# Recognition of Erwinia FliT by a Minibinder

The target is the flagellar biosynthesis protein FliT from an unclassified Erwinia.

Target sequence: MKLAPSLQQNYQHLLQLSQTMLRLANQGDWDTLVTEEAEYAATVKRIEAVTVVTPLTPVALQQLRPLLRHLLDNEIEIRRLVKRRQDELGQLMNNNTQQKNVLKAYGNMAGNVLMHPTASR

Starting minibinder sequence: SEEEDEEMFEELEERLEEAEELREEEGEDDEEIEELIEAVKTLMGFYEMFEAFRKALKFWADEAEDA

Modelled complex:
Amino acid sequence: MKLAPSLQQNYQHLLQLSQTMLRLANQGDWDTLVTEEAEYAATVKRIEAVTVVTPLTPVALQQLRPLLRHLLDNEIEIRRLVKRRQDELGQLMNNNTQQKNVLKAYGNMAGNVLMHPTASR
Amino acid sequence: SEEEDEEMFEELEERLEEAEELREEEGEDDEEIEELIEAVKTLMGFYEMFEAFRKALKFWADEAEDA
Repeated sequence: MKLAPSLQQNYQHLLQLSQTMLRLANQGDWDTLVTEEAEYAATVKRIEAVTVVTPLTPVALQQLRPLLRHLLDNEIEIRRLVKRRQDELGQLMNNNTQQKNVLKAYGNMAGNVLMHPTASR
Repeated sequence: SEEEDEEMFEELEERLEEAEELREEEGEDDEEIEELIEAVKTLMGFYEMFEAFRKALKFWADEAEDA
């Protein structure tokens, strides 16, 4: 066997976590995504500890390349979704700062505004 | 890229400062401000995850190319 079974299981676990994390990012479930991130990091550390002691052979690396590319592709998409969320949050904060004087005049617009309208500076 | 991630993280640090100052000025239990602070902190945590991903993937990719 070219890749140890326990190591193969850890790599498969990474892929499953990565796919779950991408699904959660698409759904906007950021709190659950944070929980999955902790298990992903722990799994990476387990793989690194074994690999430092027993480096991968060229044949094992060839077997892992499709999985590693899939992990990379998922990370790229998760990053894009996080950046998009950050830009959305920033636009909401900027817009609320510009509109707070209007909200002060008649204050029944709070349901669609994240920032508190009474910061009148 | 690492440069883009650092810029985005610095932007979040500024947003966190803005939200924390607003919380101090209001001085009340304001759930909307607390939710904003938590949302910003959650996004900041993801950039730490991206660094860990990049470090792990770079190690494995370097071995694959050199082997």

Every structure described here, and every gain, loss or lack of change in binding, is computed rather than measured.

## 1. E11Q and R15K

The first design makes two substitutions in binder helix 1, E11Q and R15K. Glu11 lies near the like charge of target Asp87, while Arg15 rests against target Gly90 and Met93 and hydrogen-bonds to Asn94. Versus the parent, meaning the best design so far, the pair is predicted to bind worse, and it is dropped.

Gln11 only grazes target Gln86, and Lys15 keeps Met93 alone. Losing arginine's hydrogen bond may outweigh both the relief of repulsion and new contacts elsewhere, though the effects of the substitutions cannot be separated.

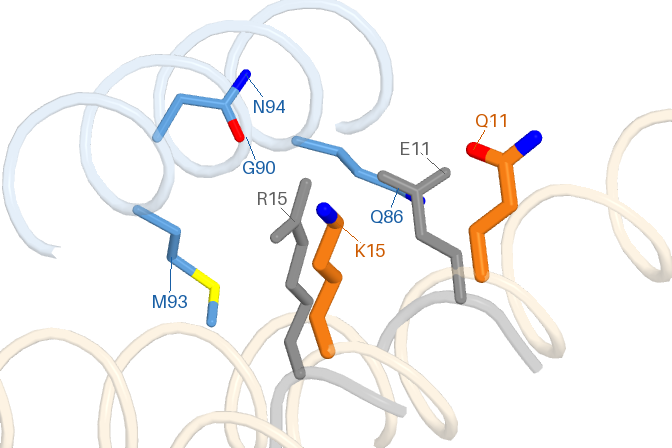
E11Q and R15K beside target Gln86, Gly90, Met93 and Asn94, with old side chains in gray, new ones in orange and target residues in blue. These views use one predicted model apiece and draw its polar contacts as dashes; the text goes by what most predictions agree on, which may be fewer bonds.

## 2. D5L

D5L replaces a helix 1 aspartate that forms a salt bridge with target Arg79. Once it is introduced, the modelled interaction weakens sharply, so the parent stands.

No reliable bound arrangement emerges. Leucine cannot pair with a charge, which suggests that the salt bridge helps anchor this end of the helix.

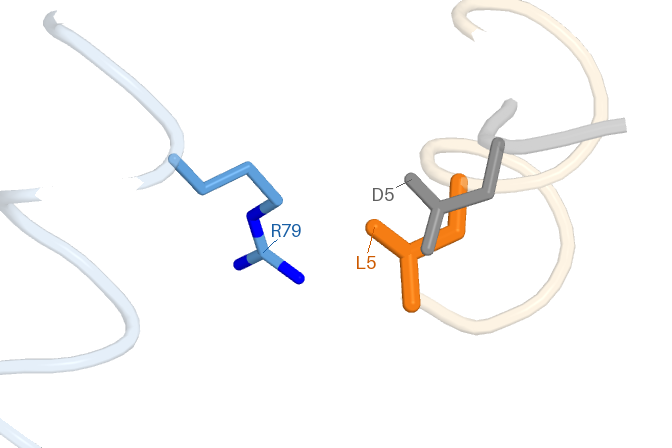
D5L shown with target Arg79.

## 3. M8I

M8I alters a helix 1 methionine that lies against target Lys83 and Gln86 and shares a backbone hydrogen bond with Gln86. With this substitution, predicted binding comes out far weaker than for the parent, and the design is discarded.

The binder cannot be placed with confidence, so there are no new contacts to read. Isoleucine branches next to the backbone and may fit poorly where the unbranched methionine lay.

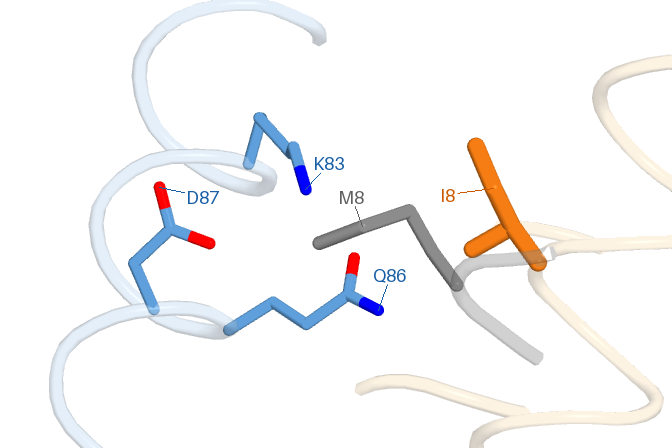
M8I near target Lys83, Gln86 and Asp87.

## 4. M8N

M8N replaces the same methionine, again at its contact with target Lys83 and Gln86. Versus the parent, this design is predicted to bind better, and M8N is carried forward.

Asn8 keeps the contact with Lys83 and the backbone bond with Gln86, and adds a hydrogen bond to Lys83. A compact amide probably suits this polar patch better than either hydrophobic side chain.

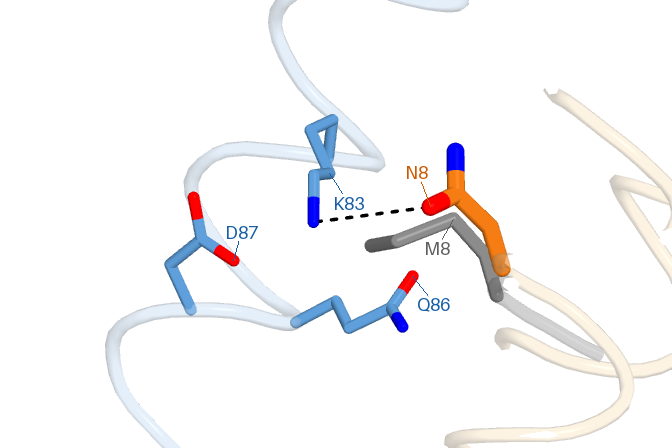
M8N near target Lys83, Gln86 and Asp87.

## 5. M49S and E63V

M49S and E63V fall in binder helix 2, where Met49 touches target Glu37 and Glu63 touches target Leu61. Once both are introduced, the computed interaction persists essentially unaltered, and the parent is retained.

Ser49 and Val63 keep the same partners. Binder Thr42 gains target Trp30 and Asp31, and binder Leu36 gains target Leu92, while binder Phe46 and Phe50 lose some hydrophobic packing. These changes may cancel.

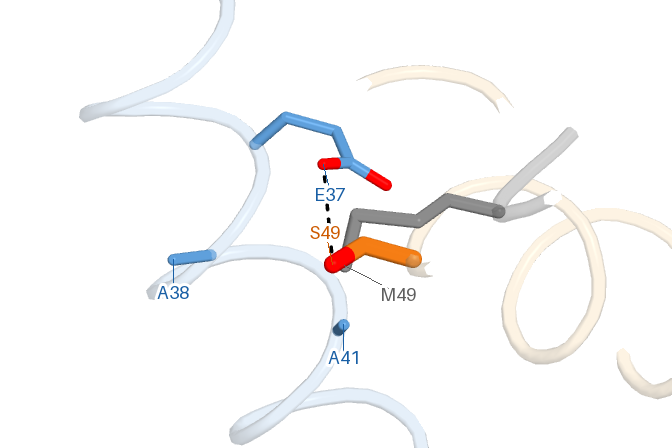
M49S with target Glu37, Ala38 and Ala41.

## 6. E18A

E18A shortens a helix 1 glutamate that just brushes target Met93. With it, predicted binding comes out about equal to the parent's, and the design is not adopted.

Ala18 is similarly marginal to Met93. The carboxylate apparently contributes little to this interface.

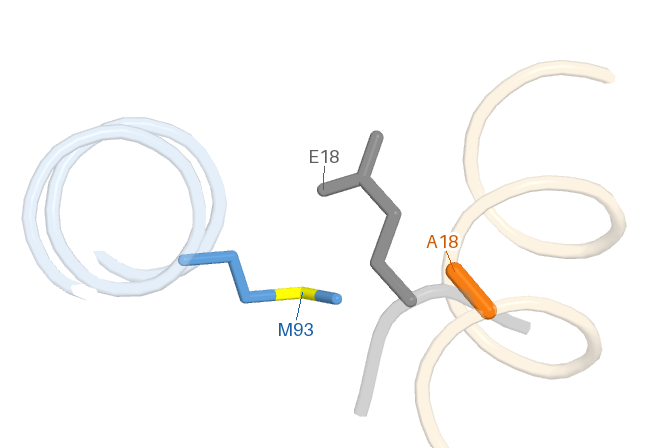
E18A next to target Met93.

## 7. E18V and L22S

E18V and L22S change two helix 1 residues at the fringe of the interface: Glu18 skims target Met93, and Leu22 skims target Val102. Versus the parent, the design is expected to bind far worse, and neither substitution is kept.

No dependable complex results, and such faint original contacts do not explain the loss. Valine and serine both favor helices less than the residues they replace, so the binder's own fold may suffer.

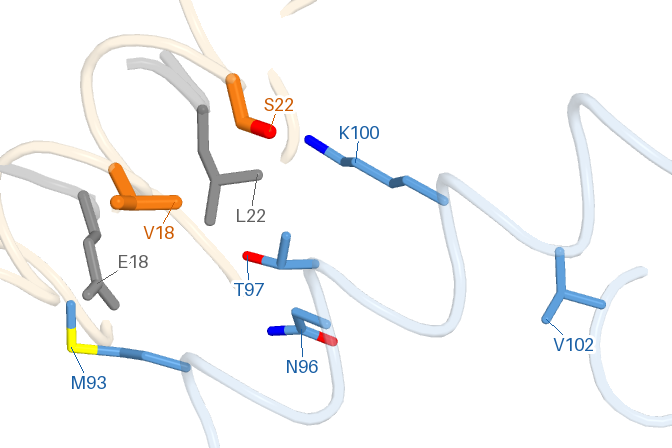
E18V and L22S with target Met93, Asn96, Thr97, Lys100 and Val102.

## 8. M49L

M49L puts leucine in place of the helix 2 methionine that meets target Glu37. Once it is introduced, the predicted interaction stays much as it was, and the parent remains.

Leu49 reaches target Tyr40 and Ala41 as well as Glu37. Wider contact brings no evident benefit, suggesting that hydrophobic bulk at this position matters little.

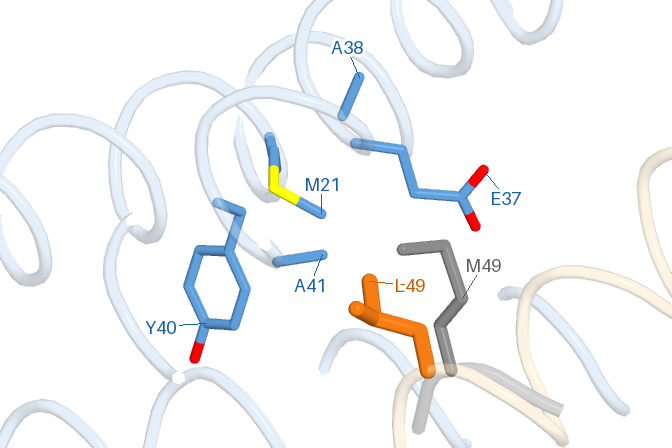
M49L among target Met21, Glu37, Ala38, Tyr40 and Ala41.

## 9. A39P and K58S

A39P and K58S both lie in helix 2. In the parent, Ala39 lightly touches target Leu89, and Lys58 has no consistent partner. With the pair, computed binding comes out level with the parent's, so neither is taken up.

Pro39 settles against Leu89, Ser58 grazes target Leu72, and binder Asp30 and Glu32 gain polar contacts with target Lys100 and Asn96. Proline usually strains a helix, a cost that could offset these additions.

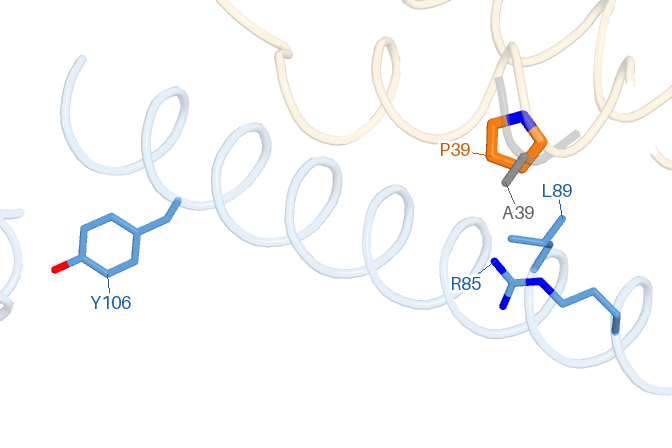
A39P with target Arg85, Leu89 and Tyr106.

## 10. M49S and F50A

M49S and F50A shrink neighboring helix 2 residues. Met49 contacts target Glu37, and Phe50 lies against target Ile78, Arg79 and Val82. Versus the parent, this design is predicted to bind better, and both substitutions join M8N.

Ser49 still touches Glu37, and Ala50 makes a backbone hydrogen bond with it. Binder Thr42 gains target Trp30 and a hydrogen bond to Asp31, while binder Phe46 leaves target Trp30 and Val34 and now lies on the patch Phe50 occupied. Removing one ring may let the helix seat more comfortably. The neutral result of design 5 hints that F50A matters here, but neither substitution is tested alone.

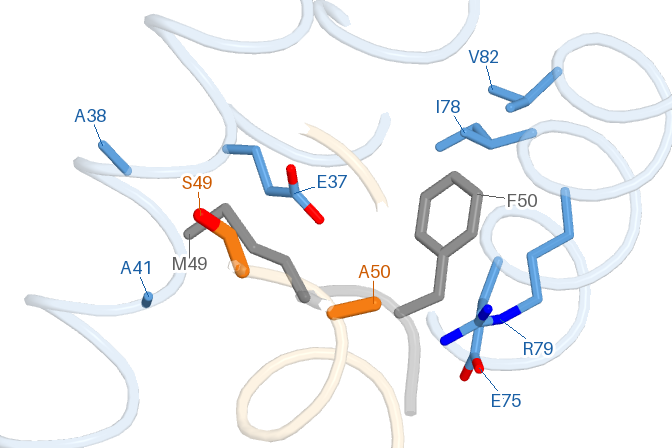
M49S and F50A with target Glu37, Ile78, Arg79, Val82 and nearby residues.

## 11. A19Y

A19Y enlarges a helix 1 alanine that hardly reaches target Met93. Once it is introduced, the modelled interaction holds at about the same strength, and the parent keeps its place.

Tyr19 lies against target Met93 and Asn96, with hydrogen bonds to Asn96, Thr97 and the Met93 backbone. Such bonds at an interface edge may do little more than replace bonds to water.

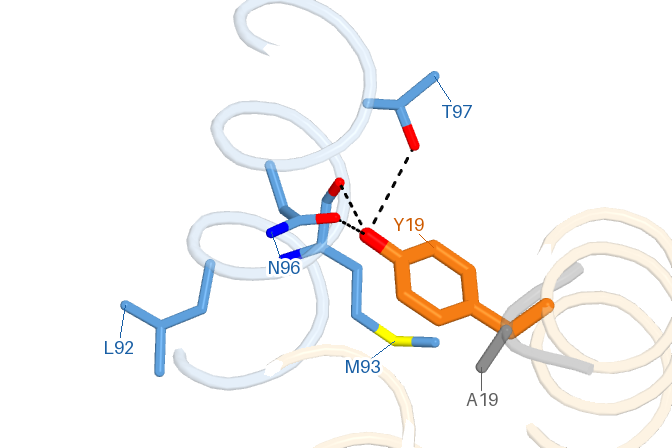
A19Y beside target Leu92, Met93, Asn96 and Thr97.

## 12. F46K

F46K exchanges the helix 2 phenylalanine that contacts target Glu37, Ile78, Arg79 and Val82. With lysine there, predicted binding comes out far weaker than for the parent, and Phe46 stays.

The variant has no trustworthy docked position. Although lysine could in principle pair with Glu37, it probably sacrifices the ring's hydrophobic packing and brings a positive charge close to Arg79.

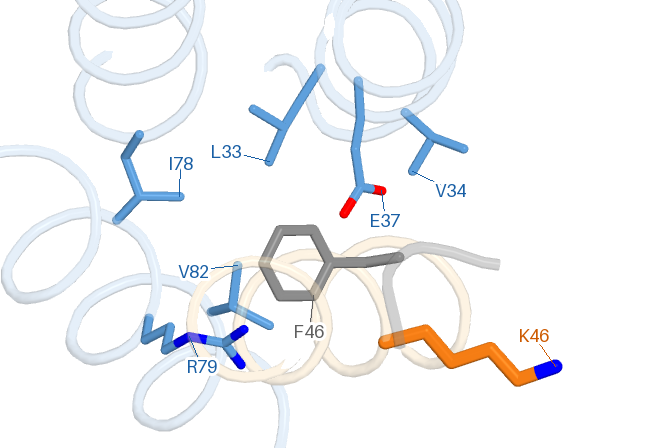
The F46K variant laid onto the parent's pose, with target Leu33, Val34, Glu37, Ile78, Arg79 and Val82.

## 13. L57K

L57K places lysine farther along helix 2, where Leu57 touches target Tyr40 and Leu71. Versus the parent, the design is expected to bind about equally well, and it is set aside.

Lys57 lies against target Leu72, while binder Ala64 loses its packing with target Leu61 and Arg65. The hydrocarbon part of lysine may stand in for leucine here, leaving the charge exposed to water.

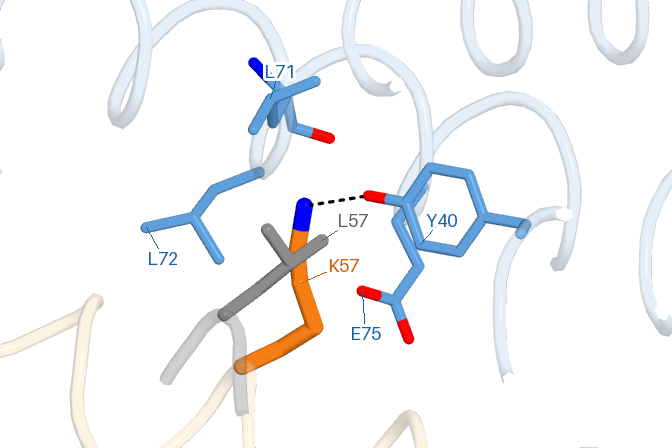
L57K with target Tyr40, Leu71, Leu72 and Glu75.

## 14. Y47Q

Y47Q replaces a helix 2 tyrosine that rests on target Val82 and hydrogen-bonds to Gln86. Once it is introduced, the computed interaction weakens greatly, and the substitution is rejected.

Gln47 still bonds to Gln86 but loses Val82. Despite some new contacts elsewhere, binder Asn8 loses its packing against target Lys83 and its backbone bond with Gln86, and binder Glu11 loses a salt bridge to Lys83. The ring seems to supply packing that also holds helix 1 in position.

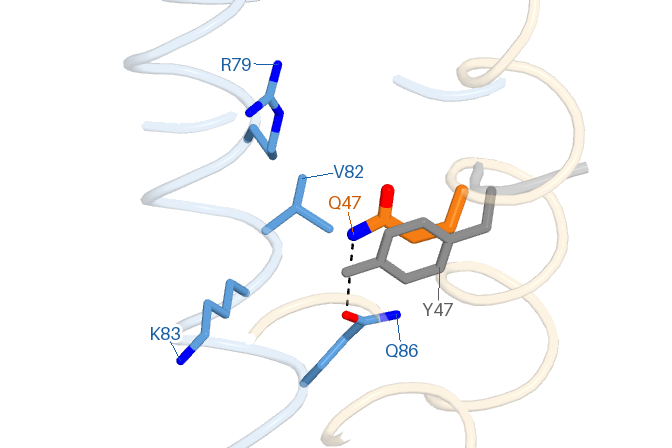
Y47Q among target Arg79, Val82, Lys83 and Gln86.

## 15. E18A

E18A recurs, now in a parent carrying M49S and F50A, where Glu18 still only brushes target Met93. With the substitution, predicted binding comes out stronger than for the parent, and E18A is carried forward.

Ala18 makes no lasting target contact, but binder Glu32 gains packing and a hydrogen bond with target Asn96, and binder Val40 reaches Met93. The benefit is probably indirect, perhaps through a steadier helix or less crowding of negative charge. Since the same substitution is neutral in design 6, any such effect appears to depend on the surrounding sequence.

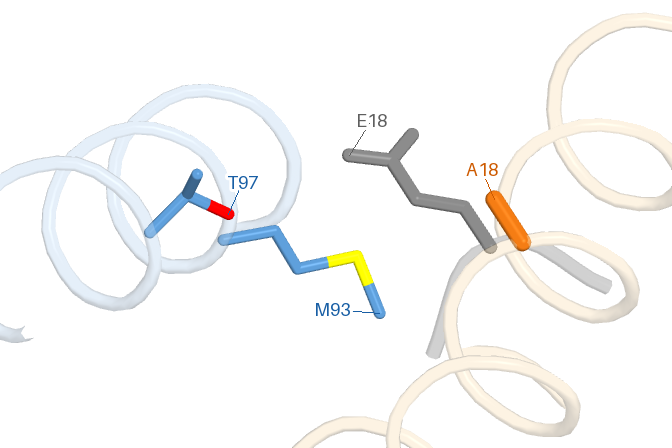
E18A with target Met93 and Thr97.

## 16. R15L and A67N

This design combines R15L in helix 1 with A67N at the binder's C terminus. Arg15 touches target Gly90 and Met93 and bonds to Asn94; Ala67 lies against target Pro58 and Leu61. Versus the parent, the pair is predicted to bind worse and is not kept.

Leu15 contacts target Leu89, Gly90 and Met93 but cannot bond to Asn94, and Asn67 only skims target Leu61 and Arg65. As in design 1, the lost hydrogen bond is a plausible cause, but the second substitution may also contribute.

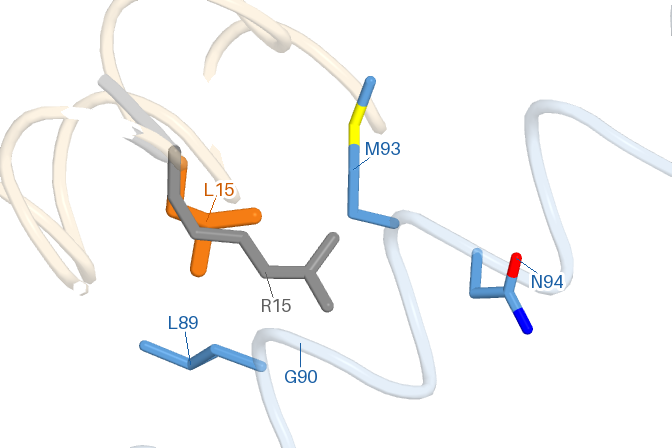
R15L beside target Leu89, Gly90, Met93 and Asn94.

## 17. T42I

T42I changes the helix 2 threonine that sits against target Trp30 and Asp31 and hydrogen-bonds to the latter. Once it is introduced, the modelled interaction becomes much weaker, and the parent stands.

The binder adopts a different pose, with Ile42 against target Leu33, Val34 and Glu37. Trading the hydroxyl for hydrophobic bulk may remove a bond that sets the helix's alignment.

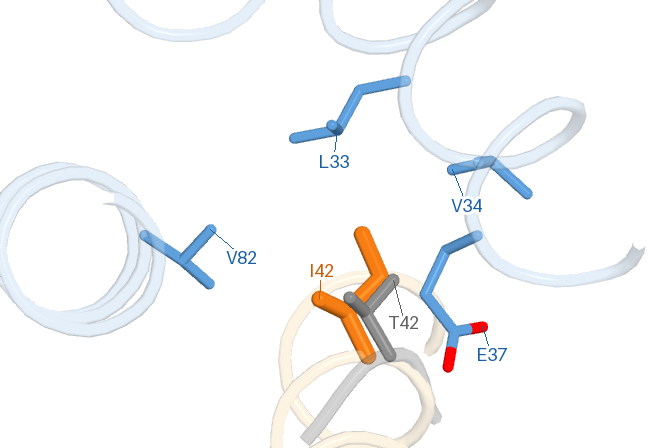
T42I with the parent laid onto the new pose, near target Leu33, Val34, Glu37 and Val82.

## 18. T42Q

T42Q puts a longer polar side chain at the same contact with target Trp30 and Asp31. With it, predicted binding comes out weaker than for the parent, so Thr42 remains.

Gln42 preserves the hydrogen bond to Asp31 but loses the close packing against both residues. The milder loss than with isoleucine suggests that the bond matters, and that threonine's compact shape does too.

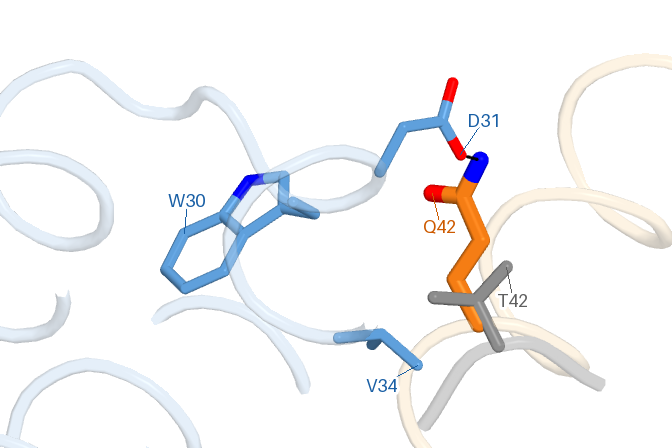
T42Q with target Trp30, Asp31 and Val34.

## 19. A64V

A64V enlarges an alanine near the end of helix 2 that touches target Leu61 and Arg65 and has a backbone hydrogen bond with Arg65. Versus the parent, the design is expected to bind worse, and it is dropped.

Val64 still touches Arg65 but loses Leu61 and the hydrogen bond, and binder Phe46 and Phe53 shed some packing. The branched side chain may prop the helix away from the target.

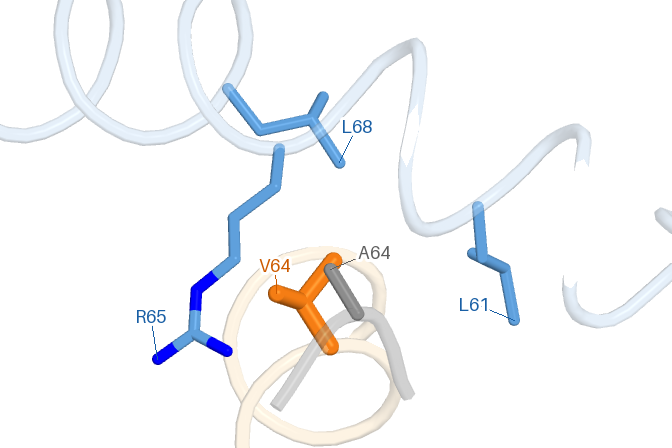
A64V near target Leu61, Arg65 and Leu68.

## What FliT wants from a binder

The best design overall is design 15, which carries M8N, E18A, M49S and F50A. It is predicted to bind far better than the starting minibinder, and its interface is modelled with confidence.

Final sequence: SEEEDEENFEELEERLEAAEELREEEGEDDEEIEELIEAVKTLMGFYESAEAFRKALKFWADEAEDA

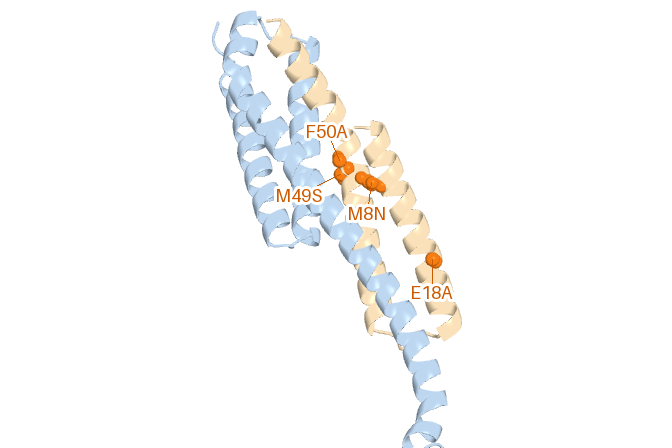
The whole final complex, with the target in pale blue, the binder in pale orange and side chains that differ from the start as orange spheres.

The predictions favor a long, mostly hydrophobic face on binder helix 2. Aromatic rings at positions 46 and 47, around target Val82, have the clearest support, since lysine at the first or glutamine at the second is very costly. Binder Leu43, Phe53 and Trp60 also pack broadly, although none is varied. Small residues suit other parts of this helix: threonine at 42 for target Trp30 and Asp31, serine and alanine together at 49 and 50 beside target Glu37, and alanine at 64 against target Leu61 and Arg65.

On helix 1, the predictions favor matched polar partners: Asp5 for target Arg79, Asn8 for target Lys83 and Gln86, and probably Arg15 for target Asn94. Alanine at 18 helps only in the background containing Ser49 and Ala50.

They argue against leucine at binder position 5, isoleucine at 8, larger side chains at 42 or 64, and the combination of E18V with L22S. Extra contact alone, as with tyrosine at 19 or leucine at 49, brings no predicted gain in binding.